Scientist: The starting design is an antibody Fv against the bacterial UPF0235 protein X474_01765.

Target: MLELKPSADGVSFAVKVTPRASKDSLNGVVEGVLKIRLNAPPVDGAANKALVRFLAKTLNTSKSRVKIISGEKSRQKRIKVSGITPEEVKKGLGV

Starting design: VH: EVQLQQSGAELVKPGASVKLSCKASGYTFTSYLMHWVKQRPGRGLEWIGRILPSDGYTKYNLKFKSKATLTVDKPSSTAYMQLSSLTSEDSAVYYCARFESDGSYGLAYWGQGTTLTVSS VL: QAVVTQESALTTSPGETVTLTCRSSTGAAVIGHYVNWVQEKPRHLFTGLIGGTSKRFPGVPARFSGSLIGNKAALTITGAQTEDEAIYFCALLYDFNWVFGGGTKLTVL

This is the structural model for those sequences.
């Protein structure tokens, strides 16, 4: 089950990113961490932009509300989504 | 000290609109969700909606989506709720409430309420 | 859709332990709905007590505790005081919508 950390204005959770995939997709939850495959080159900025875009689309929110708050240069990152609830995240991610 | 100071009582006629205010102090206004709640005697509490003050993003209880409009003014740290096409069913006390995340998750700090009376 | 049910009234005495309950009409467990407890005193004075089912907000007396008992949420007042006479509301978070119970009037005699 995905570990969700609520905050005063949103929710944060950990993701583990696998770049160079054939398409963007959710790849399950392992030990509280959401695994994501991205069709993006292994260039730090490109992969991070693809991650934000994918999560914003998946959660039906704007890119400006999705931020990488730690791990920008790591495969394991912490994501914060502003303006939504833990239940909205669970529903949007199908977890 | 967190304080939510709401505007004074309103007496309005059916069909009119009214804009209620909630001035926040004692914290960083843009860092906390603001919620609005309706209370009628014998009817309990109803959640109206919430607003993210940093960019104005709103979510509404479907029941209030065509009735209430939530906005903020960041420079004055003030949240607003406009109620339109007023009827006697809108007569109530309305509260703003600040969300809290400090180890808990819920509505910790409440304004003193604004009484709205819709009378012909 | 979901209706949140509370006792309409309870009576206790100073020093006694009293438990207020909160349940969903759908019979679903309240776990994962981020139960909120608020207190209303006269002249519409609302104060948050408990959020996230069991966490006291800052400044809330330790005699107030929140828990889950079976498929219900519970607010327990251990050693009730006369100043605890008030109306207590619970709220459950469904998706993005807070659904409040009807409130329990607690009398302390």
């Amino acid at each position: 089950m995905l570990e969700l950390k609520p905050s005063a204005d949103g929710v944060s959770f950990a993701v583990k990113v696998t770049p160079r995939a054939s398409k963007d997709s959710l790849n399950g939850v392992v030990e509280g961490v959401l695994k994501i495959r991205l069709n993006a080159p292994p260039v730090d900025g490109a992969a991070n932009k693809a991650l934000v875009r994918f999560l914003a689309k998946t959660l039906n929110t704007s890119k400006s509300r999705v931020k990488i708050i730690s791990g920008e240069k790591s495969r394991q990152k912490r994501i914060k989504v502003s303006g939504i609830t833990p239940e909205e995240v669970k529903k949007g991610l199908g977890v | 000290e967190v304080q939510l100071q709401q505007s004074g009582a309103e007496l309005v006629k059916p069909g009119a609109s009214v804009k209620l205010s909630c001035k926040a102090s004692g914290y960083t206004f843009t860092s906390y969700l603001m919620h609005w709640v309706k209370q009628r005697p014998g009817r309990g509490l109803e959640w109206i909606g919430r607003i993210l003050p940093s960019d104005g993003y709103t979510k509404y209880n479907l029941k209030f989506k065509s009735k209430a409009t939530l906005t903020v003014d960041k420079p004055s740290s003030t949240a607003y709720m406009q109620l339109s096409s007023l009827t006697s069913e809108d007569s109530a006390v309305y509260y703003c409430a600040r969300f809290e995340s400090d180890g808990s998750y819920g509505l910790a700090y409440w304004g003193q309420g604004t009484t709205l009376t819709v009378s012909s | 859709q979901a209706v949140v049910t509370q006792e309409s009234a309870l009576t206790t005495s100073p020093g006694e332990t009293v438990t207020l309950t909160c349940r969903s009409s759908t019979g679903a467990a309240v776990i994962g709905h981020y139960v909120n407890w608020v207190q209303e005193k006269p002249r519409h004075l609302f104060t948050g007590l408990i959020g996230g089912t069991s966490k006291r907000f800052p400044g809330v007396p330790a005699r107030f505790s929140g828990s889950l008992i079976g498929n219900k949420a519970a607010l327990t007042i251990t050693g009730a005081q006369t100043e605890d006479e008030a109306i207590y509301f619970c709220a459950l978070l469904y998706d993005f919508n807070w659904v409040f119970g009807g409130g329990t009037k607690l009398t302390v005699l």

Numbering runs sequentially along each chain, with H: marking heavy-chain residues, L: light-chain residues, and no prefix the target's. How does the antibody sit?

Colleague: All structures and binding outcomes here are computed, with none measured in an assay. The antibody covers two neighbouring target loops. At the first, H:Tyr32, H:Phe99 and H:Ser101 surround Ala8, while H:Leu33 makes a backbone hydrogen bond with it and rests on Asp9. At the second, H:Leu52, H:Tyr57 and H:Arg50 meet Gly83, and L:Leu93 and L:Asp95 meet Thr85. Pro86, which begins a helix, lies against H:Tyr105 and L:Tyr34. Salt bridges link H:Asp55 to Arg65, H:Arg50 and H:Lys59 to Glu88, and L:Asp95 to Lys91.

Scientist: Taking the best design so far as the reference each time, what is the binding consequence of L:Tyr34Leu?

Colleague: Greatly reduced binding is predicted. The CDR-L1 tyrosine packs against Pro86, whereas the leucine variant has no reliable placement on the target. Aromatic faces suit proline rings, and leucine probably cannot supply the same flat surface.

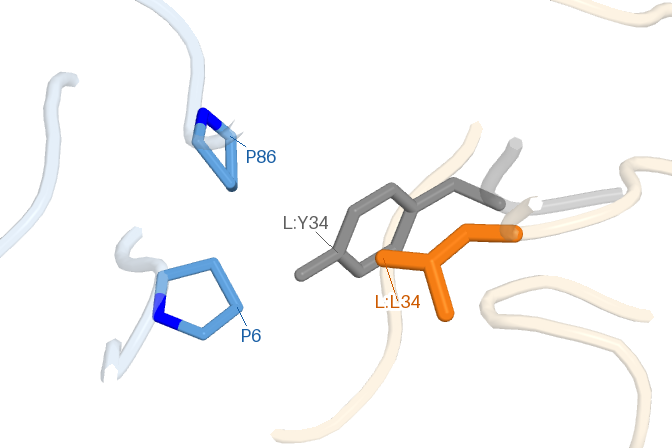
L:Tyr34Leu laid onto the reference pose near Pro6 and Pro86, with the old side chain gray, the new one orange and target residues blue. Each close-up shows one of several predicted models, with close polar atoms joined by dashes; a bond that most other predictions lack is treated as absent in the text.

Scientist: How does H:Tyr57Phe + L:Tyr34His affect binding strength?

Colleague: Predicted strength falls sharply. H:Tyr57 in CDR-H2 lies on Arg65 and Gly83, and L:Tyr34 on Pro86, but the variant's pose is uncertain. One replacement removes a hydroxyl and the other brings a smaller, more polar ring. Either could be responsible.

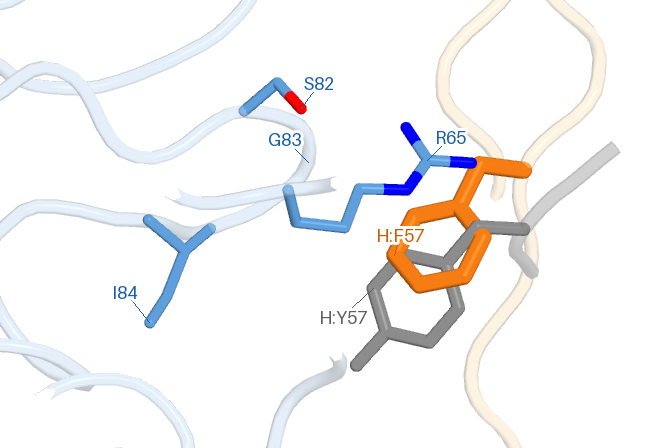
H:Tyr57Phe with target Arg65, Ser82, Gly83 and Ile84.

Scientist: Which binds more strongly, H:Ser31Asn or the reference?

Colleague: The reference, by a wide predicted margin. This CDR-H1 serine only grazes Ala8 and Asp9, yet with asparagine no convincing complex forms. Such light contacts do not explain the loss.

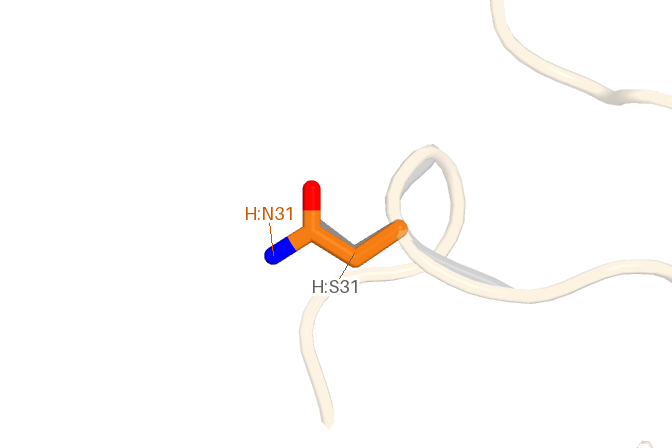
H:Ser31Asn, with no target residue close enough to be drawn.

Scientist: What follows from H:Asp55Pro + H:Tyr105Phe?

Colleague: Decline, predicted to be steep. H:Asp55 pairs with Arg65, and H:Tyr105 in CDR-H3 packs on Pro6 and Pro86. The variant finds no settled position. Proline removes the charge and constrains the CDR-H2 backbone, which is a plausible cause, but the missing tyrosine hydroxyl may matter too.

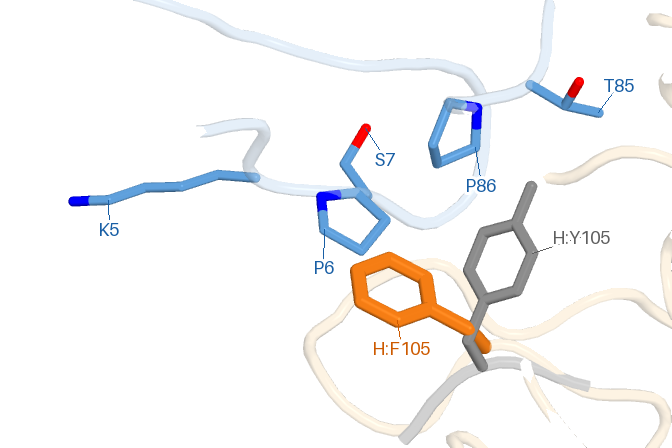
H:Tyr105Phe laid onto the reference pose near target Pro6, Thr85 and Pro86.

Scientist: What does H:Phe99Leu mean for binding?

Colleague: Enhanced binding is predicted, so this becomes the reference. Leucine keeps the CDR-H3 contact with Ala8. Around it, L:Tyr34 gains a contact with Pro6, while H:Leu52 slips off Asp9 and H:Ser101 off Ser7. A smaller hydrophobic side chain may fit the alanine's methyl group more comfortably.

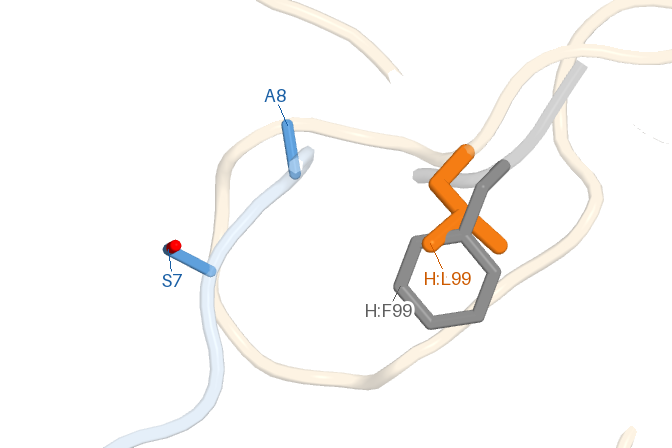
H:Phe99Leu beside target Ser7 and Ala8.

Scientist: What is the impact of L:Gly32Ser + L:Lys55Asn?

Colleague: Predicted binding strength increases, and both are carried forward. In CDR-L1, glycine has no lasting contact and serine just brushes Glu87 and Lys90. Position 55 in CDR-L2 has no lasting contact with either side chain. Elsewhere, H:Leu52 gains packing on Asp9 and Gly83, and H:Ser101 returns to Ser7. The H:Lys59 salt bridge to Glu88 is lost, as are the contacts of H:Tyr105 with Thr85 and L:Tyr34 with Pro6. The benefit may come from a small shift in seating, and cannot be assigned to either replacement.

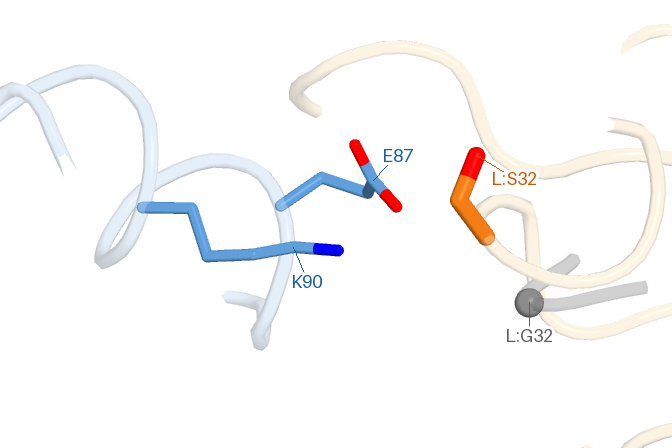
L:Gly32Ser near target Glu87 and Lys90.

Scientist: How does H:Ser101Phe + L:His33Arg rank against the reference?

Colleague: The reference is predicted to bind far more strongly. In CDR-H3, serine packs on Ser7 and hydrogen-bonds to the Ala8 backbone; phenylalanine lies on Pro6 and Ser7 without that bond. In CDR-L1, a faint histidine contact with Glu87 becomes a faint arginine contact with Lys90. Bulk against the loop or neighbouring positive charges could each be costly.

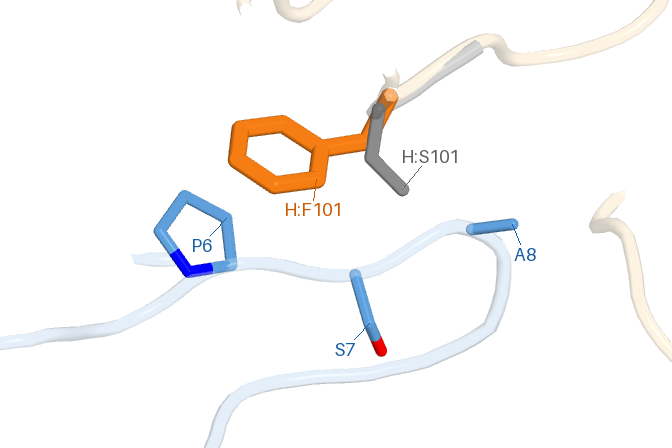
H:Ser101Phe beside target Pro6, Ser7 and Ala8.

Scientist: Give me a one-word verdict on H:Leu99Lys.

Colleague: Decline, and a large one in the prediction. Lysine trades the packing on Ala8 for a hydrogen bond to the Ser7 backbone. H:Ser101 loses its hold on both residues, although H:Tyr105 regains Thr85. One hydrogen bond probably cannot repay the cost of burying a charge where leucine or phenylalanine offers a nonpolar surface.

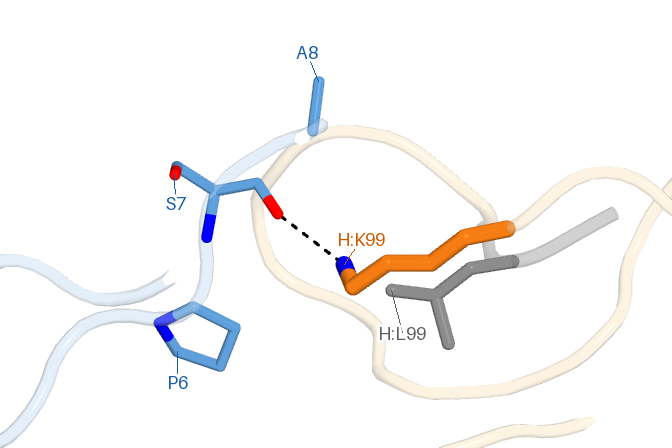
H:Leu99Lys near target Pro6, Ser7 and Ala8.

Scientist: Summarise the effect of H:Leu52Val + L:Leu93Met.

Colleague: Predicted binding is much reduced. H:Leu52 spans both target loops through Asp9, Ser82 and Gly83, while L:Leu93 in CDR-L3 rests on Thr85 and Glu87. The variant cannot be placed with confidence. Valine may be too short, or methionine too flexible, even though both remain hydrophobic.

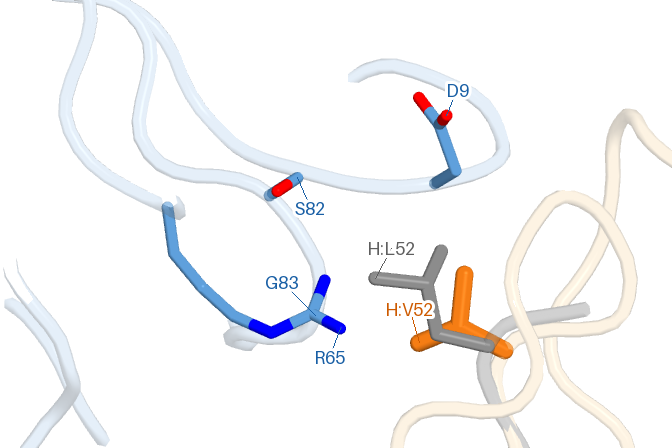
H:Leu52Val with target Asp9, Arg65, Ser82 and Gly83.

Scientist: Does L:Ser32Arg alter binding strength?

Colleague: It is predicted to be essentially unaffected, and the reference stays. Serine's glancing contacts with Glu87 and Lys90 disappear, and arginine forms no stable ones, even with a glutamate nearby. That suggests a tolerant edge position whose direct contacts contribute little.

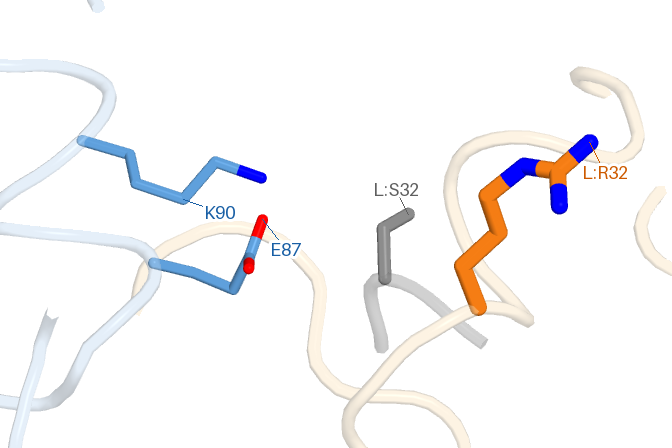
L:Ser32Arg near target Glu87 and Lys90.

Scientist: Which is stronger, H:Leu33Lys + H:Leu52Gln or the reference?

Colleague: The reference is expected to be much stronger. Both leucines pack on Asp9, and H:Leu33 in CDR-H1 also makes the backbone bond to Ala8. With polar side chains at both positions, no dependable pose emerges. The shared hydrophobic surface may be important, though the two effects cannot be separated.

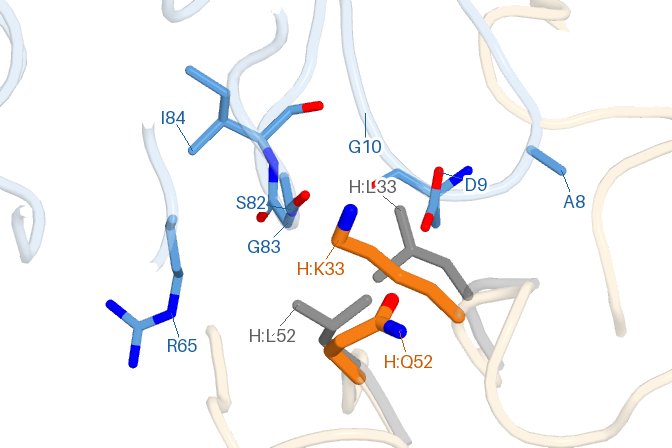
H:Leu33Lys + H:Leu52Gln laid onto the reference pose near target Ala8, Asp9, Ser82 and Gly83.

Scientist: And H:Leu52Trp?

Colleague: Decline, predicted to be severe. Leucine fits against Asp9, Ser82 and Gly83, whereas tryptophan leaves the binding position unresolved. This replacement stands alone, so hydrophobicity evidently is not enough here. The double ring is probably too large for the space between the loops.

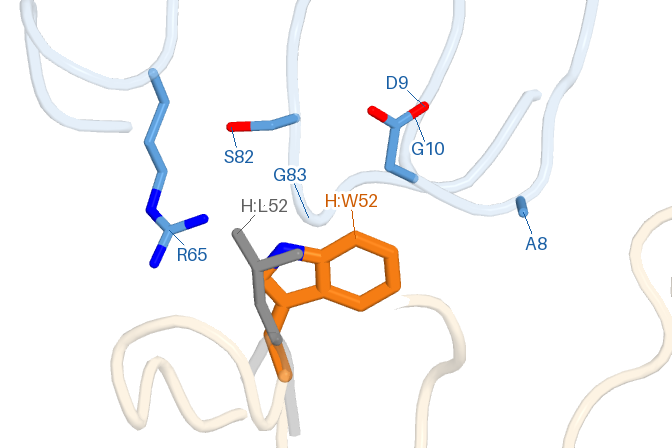
H:Leu52Trp with target Asp9, Arg65, Ser82 and Gly83.

Scientist: What is the consequence of H:Leu33Arg?

Colleague: Strongly reduced binding is predicted. The variant has no trustworthy pose, so neither the Asp9 packing nor the Ala8 backbone bond can be counted on. Arginine could in principle pair with aspartate, but a long, charged side chain probably disrupts the close approach that backbone bonding needs.

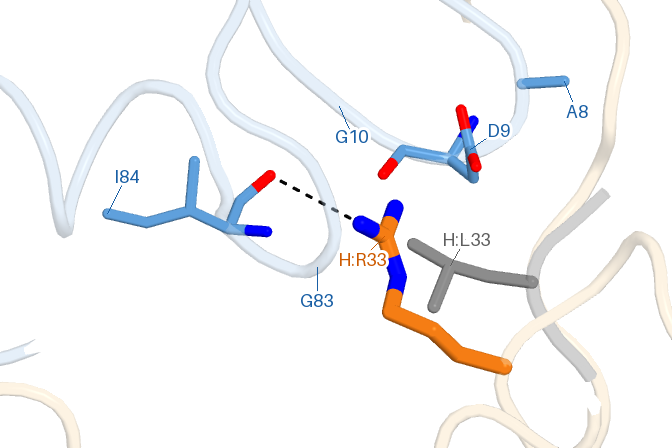
H:Leu33Arg near target Ala8, Asp9 and Gly83.

Scientist: What happens to binding strength with H:Arg50Gln + H:Leu52Gly?

Colleague: It drops a long way in the prediction. H:Arg50 in CDR-H2 both hydrogen-bonds to the Gly83 backbone and forms a salt bridge with Glu88. Glutamine is shorter and neutral, and glycine removes the side chain that spans the loops. No clear complex results, and either loss might account for it.

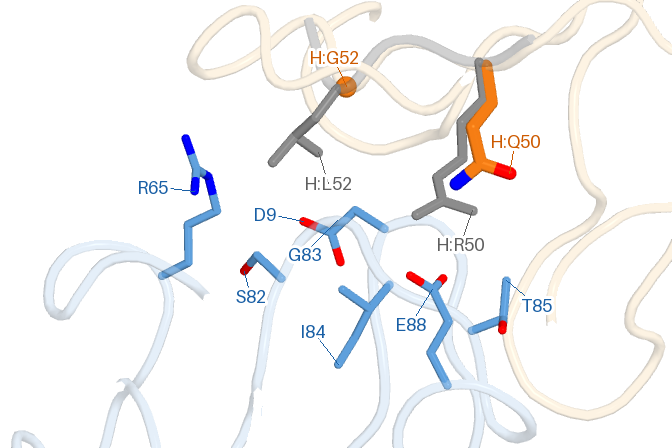
H:Arg50Gln + H:Leu52Gly laid onto the reference pose near target Asp9, Ser82, Gly83 and Glu88.

Scientist: Does L:Phe96Tyr or the reference bind more strongly?

Colleague: Neither; they look equivalent in the prediction, so phenylalanine stays. Both rings pack on Glu88 from CDR-L3. The ring seems to provide the contact, with the added hydroxyl making little difference.

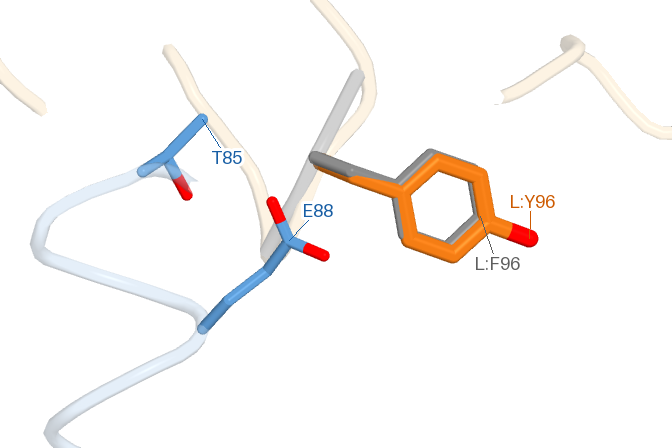
L:Phe96Tyr beside target Thr85 and Glu88.

Scientist: A verdict on H:Ser101Gly?

Colleague: Improvement is the prediction, making this the reference. Glycine gives up the Ser7 packing and the hydrogen bond to Ala8, and only skims Pro6, Ser7 and Ala8. Meanwhile H:Leu33 gains packing on Gly83, and L:Asp95 no longer sits close to the like-charged Glu88. Removing the side chain may let CDR-H3 relax and the wider interface seat better, outweighing the lost bond.

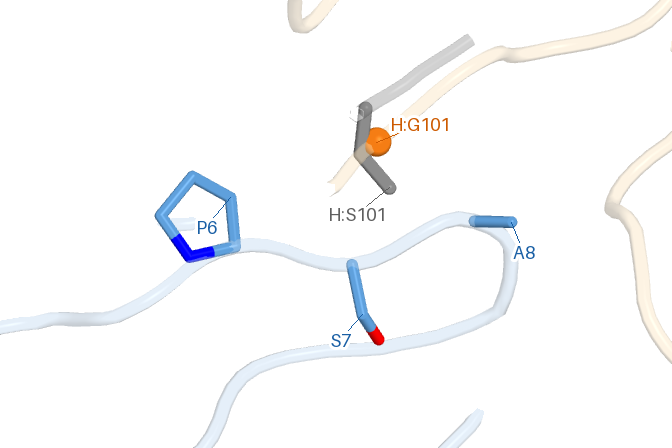
H:Ser101Gly beside target Pro6, Ser7 and Ala8.

Scientist: How would you sum up H:Tyr57Val?

Colleague: Much weaker predicted binding. Tyrosine covers Arg65 and Gly83, but valine reaches only Arg65, and H:Leu33 also loses Gly83. Glycine leaves its backbone exposed for a flat ring to lie on, and valine probably lacks the reach and shape to do that.

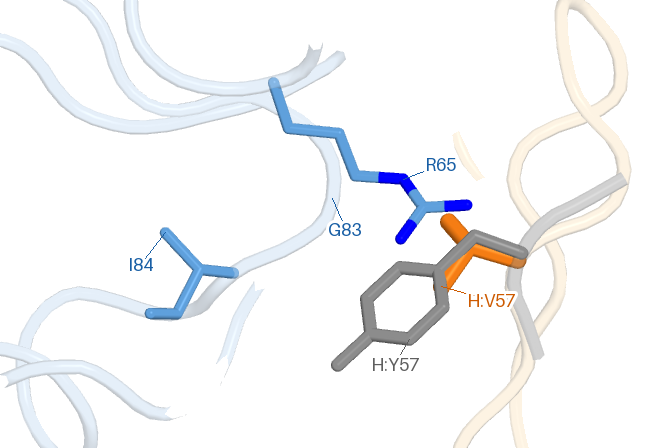
H:Tyr57Val with target Arg65, Gly83 and Ile84.

Scientist: What impact does H:Leu52Met + L:Asp95Gly have?

Colleague: Predicted strength decreases greatly. Methionine keeps Asp9 and Ser82 but loses Gly83, as does H:Leu33. In CDR-L3, glycine preserves the backbone hydrogen bond to Thr85 but cannot form the salt bridge with Lys91. Looser packing, the missing charge or both could explain the result.

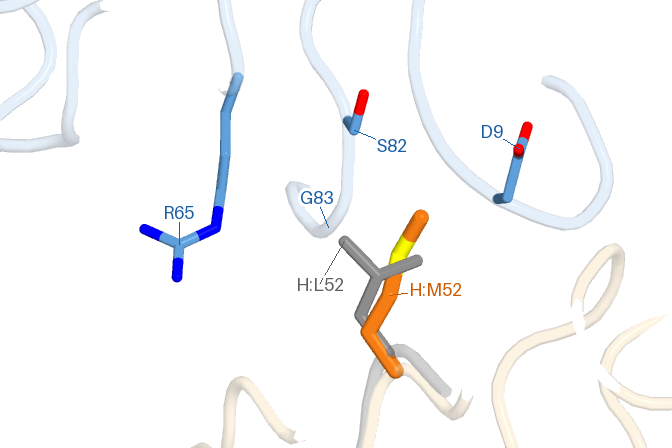
H:Leu52Met with target Asp9, Arg65, Ser82 and Gly83.

Scientist: Which design comes out best overall?

Colleague: The one carrying H:Phe99Leu + H:Ser101Gly + L:Gly32Ser + L:Lys55Asn. It is predicted to bind far better than the start, with a confidently modelled interface.

Final design: VH: EVQLQQSGAELVKPGASVKLSCKASGYTFTSYLMHWVKQRPGRGLEWIGRILPSDGYTKYNLKFKSKATLTVDKPSSTAYMQLSSLTSEDSAVYYCARLEGDGSYGLAYWGQGTTLTVSS VL: QAVVTQESALTTSPGETVTLTCRSSTGAAVISHYVNWVQEKPRHLFTGLIGGTSNRFPGVPARFSGSLIGNKAALTITGAQTEDEAIYFCALLYDFNWVFGGGTKLTVL

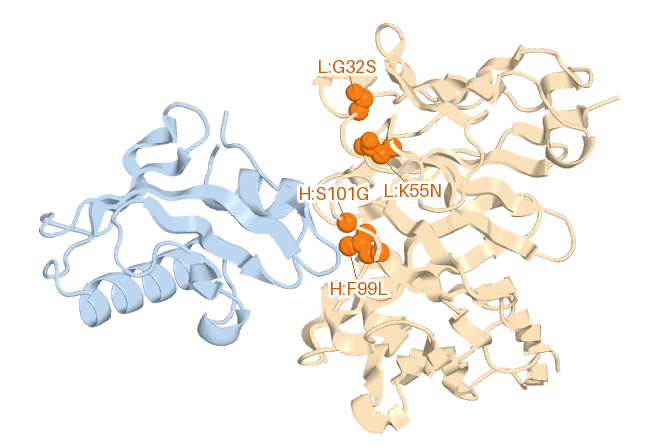
The whole final complex, with the target pale blue, the binder pale orange and the side chains that differ from the start as orange spheres.

Scientist: So what does this target want from a binder?

Colleague: The predictions favor a close fit over its two loops. Around Ala8 and Asp9, that means packing from H:Tyr32, leucines at H:33 and H:99, and glycine at H:101, with backbone bonds from H:Leu33 to Ala8 and H:Asp102 to Pro6. Gly83 is best covered by H:Leu33, H:Leu52 and the ring of H:Tyr57. Pro86 takes the aromatic faces of L:Tyr34 and H:Tyr105, while L:Leu93 covers Thr85 and Glu87.

The favored design also pairs H:Arg50 with Glu88, H:Asp55 with Arg65 and L:Asp95 with Lys91, although those three binder residues are only replaced alongside others. There is latitude for serine or arginine at L:32 and for phenylalanine or tyrosine at L:96.

The predictions argue against positive charge at H:33 or H:99, tryptophan at H:52, aliphatic substitutes for the tyrosines at H:57 and L:34, and asparagine at H:31. Near Ala8, they favor small or compact nonpolar residues, even at the cost of a hydrogen bond.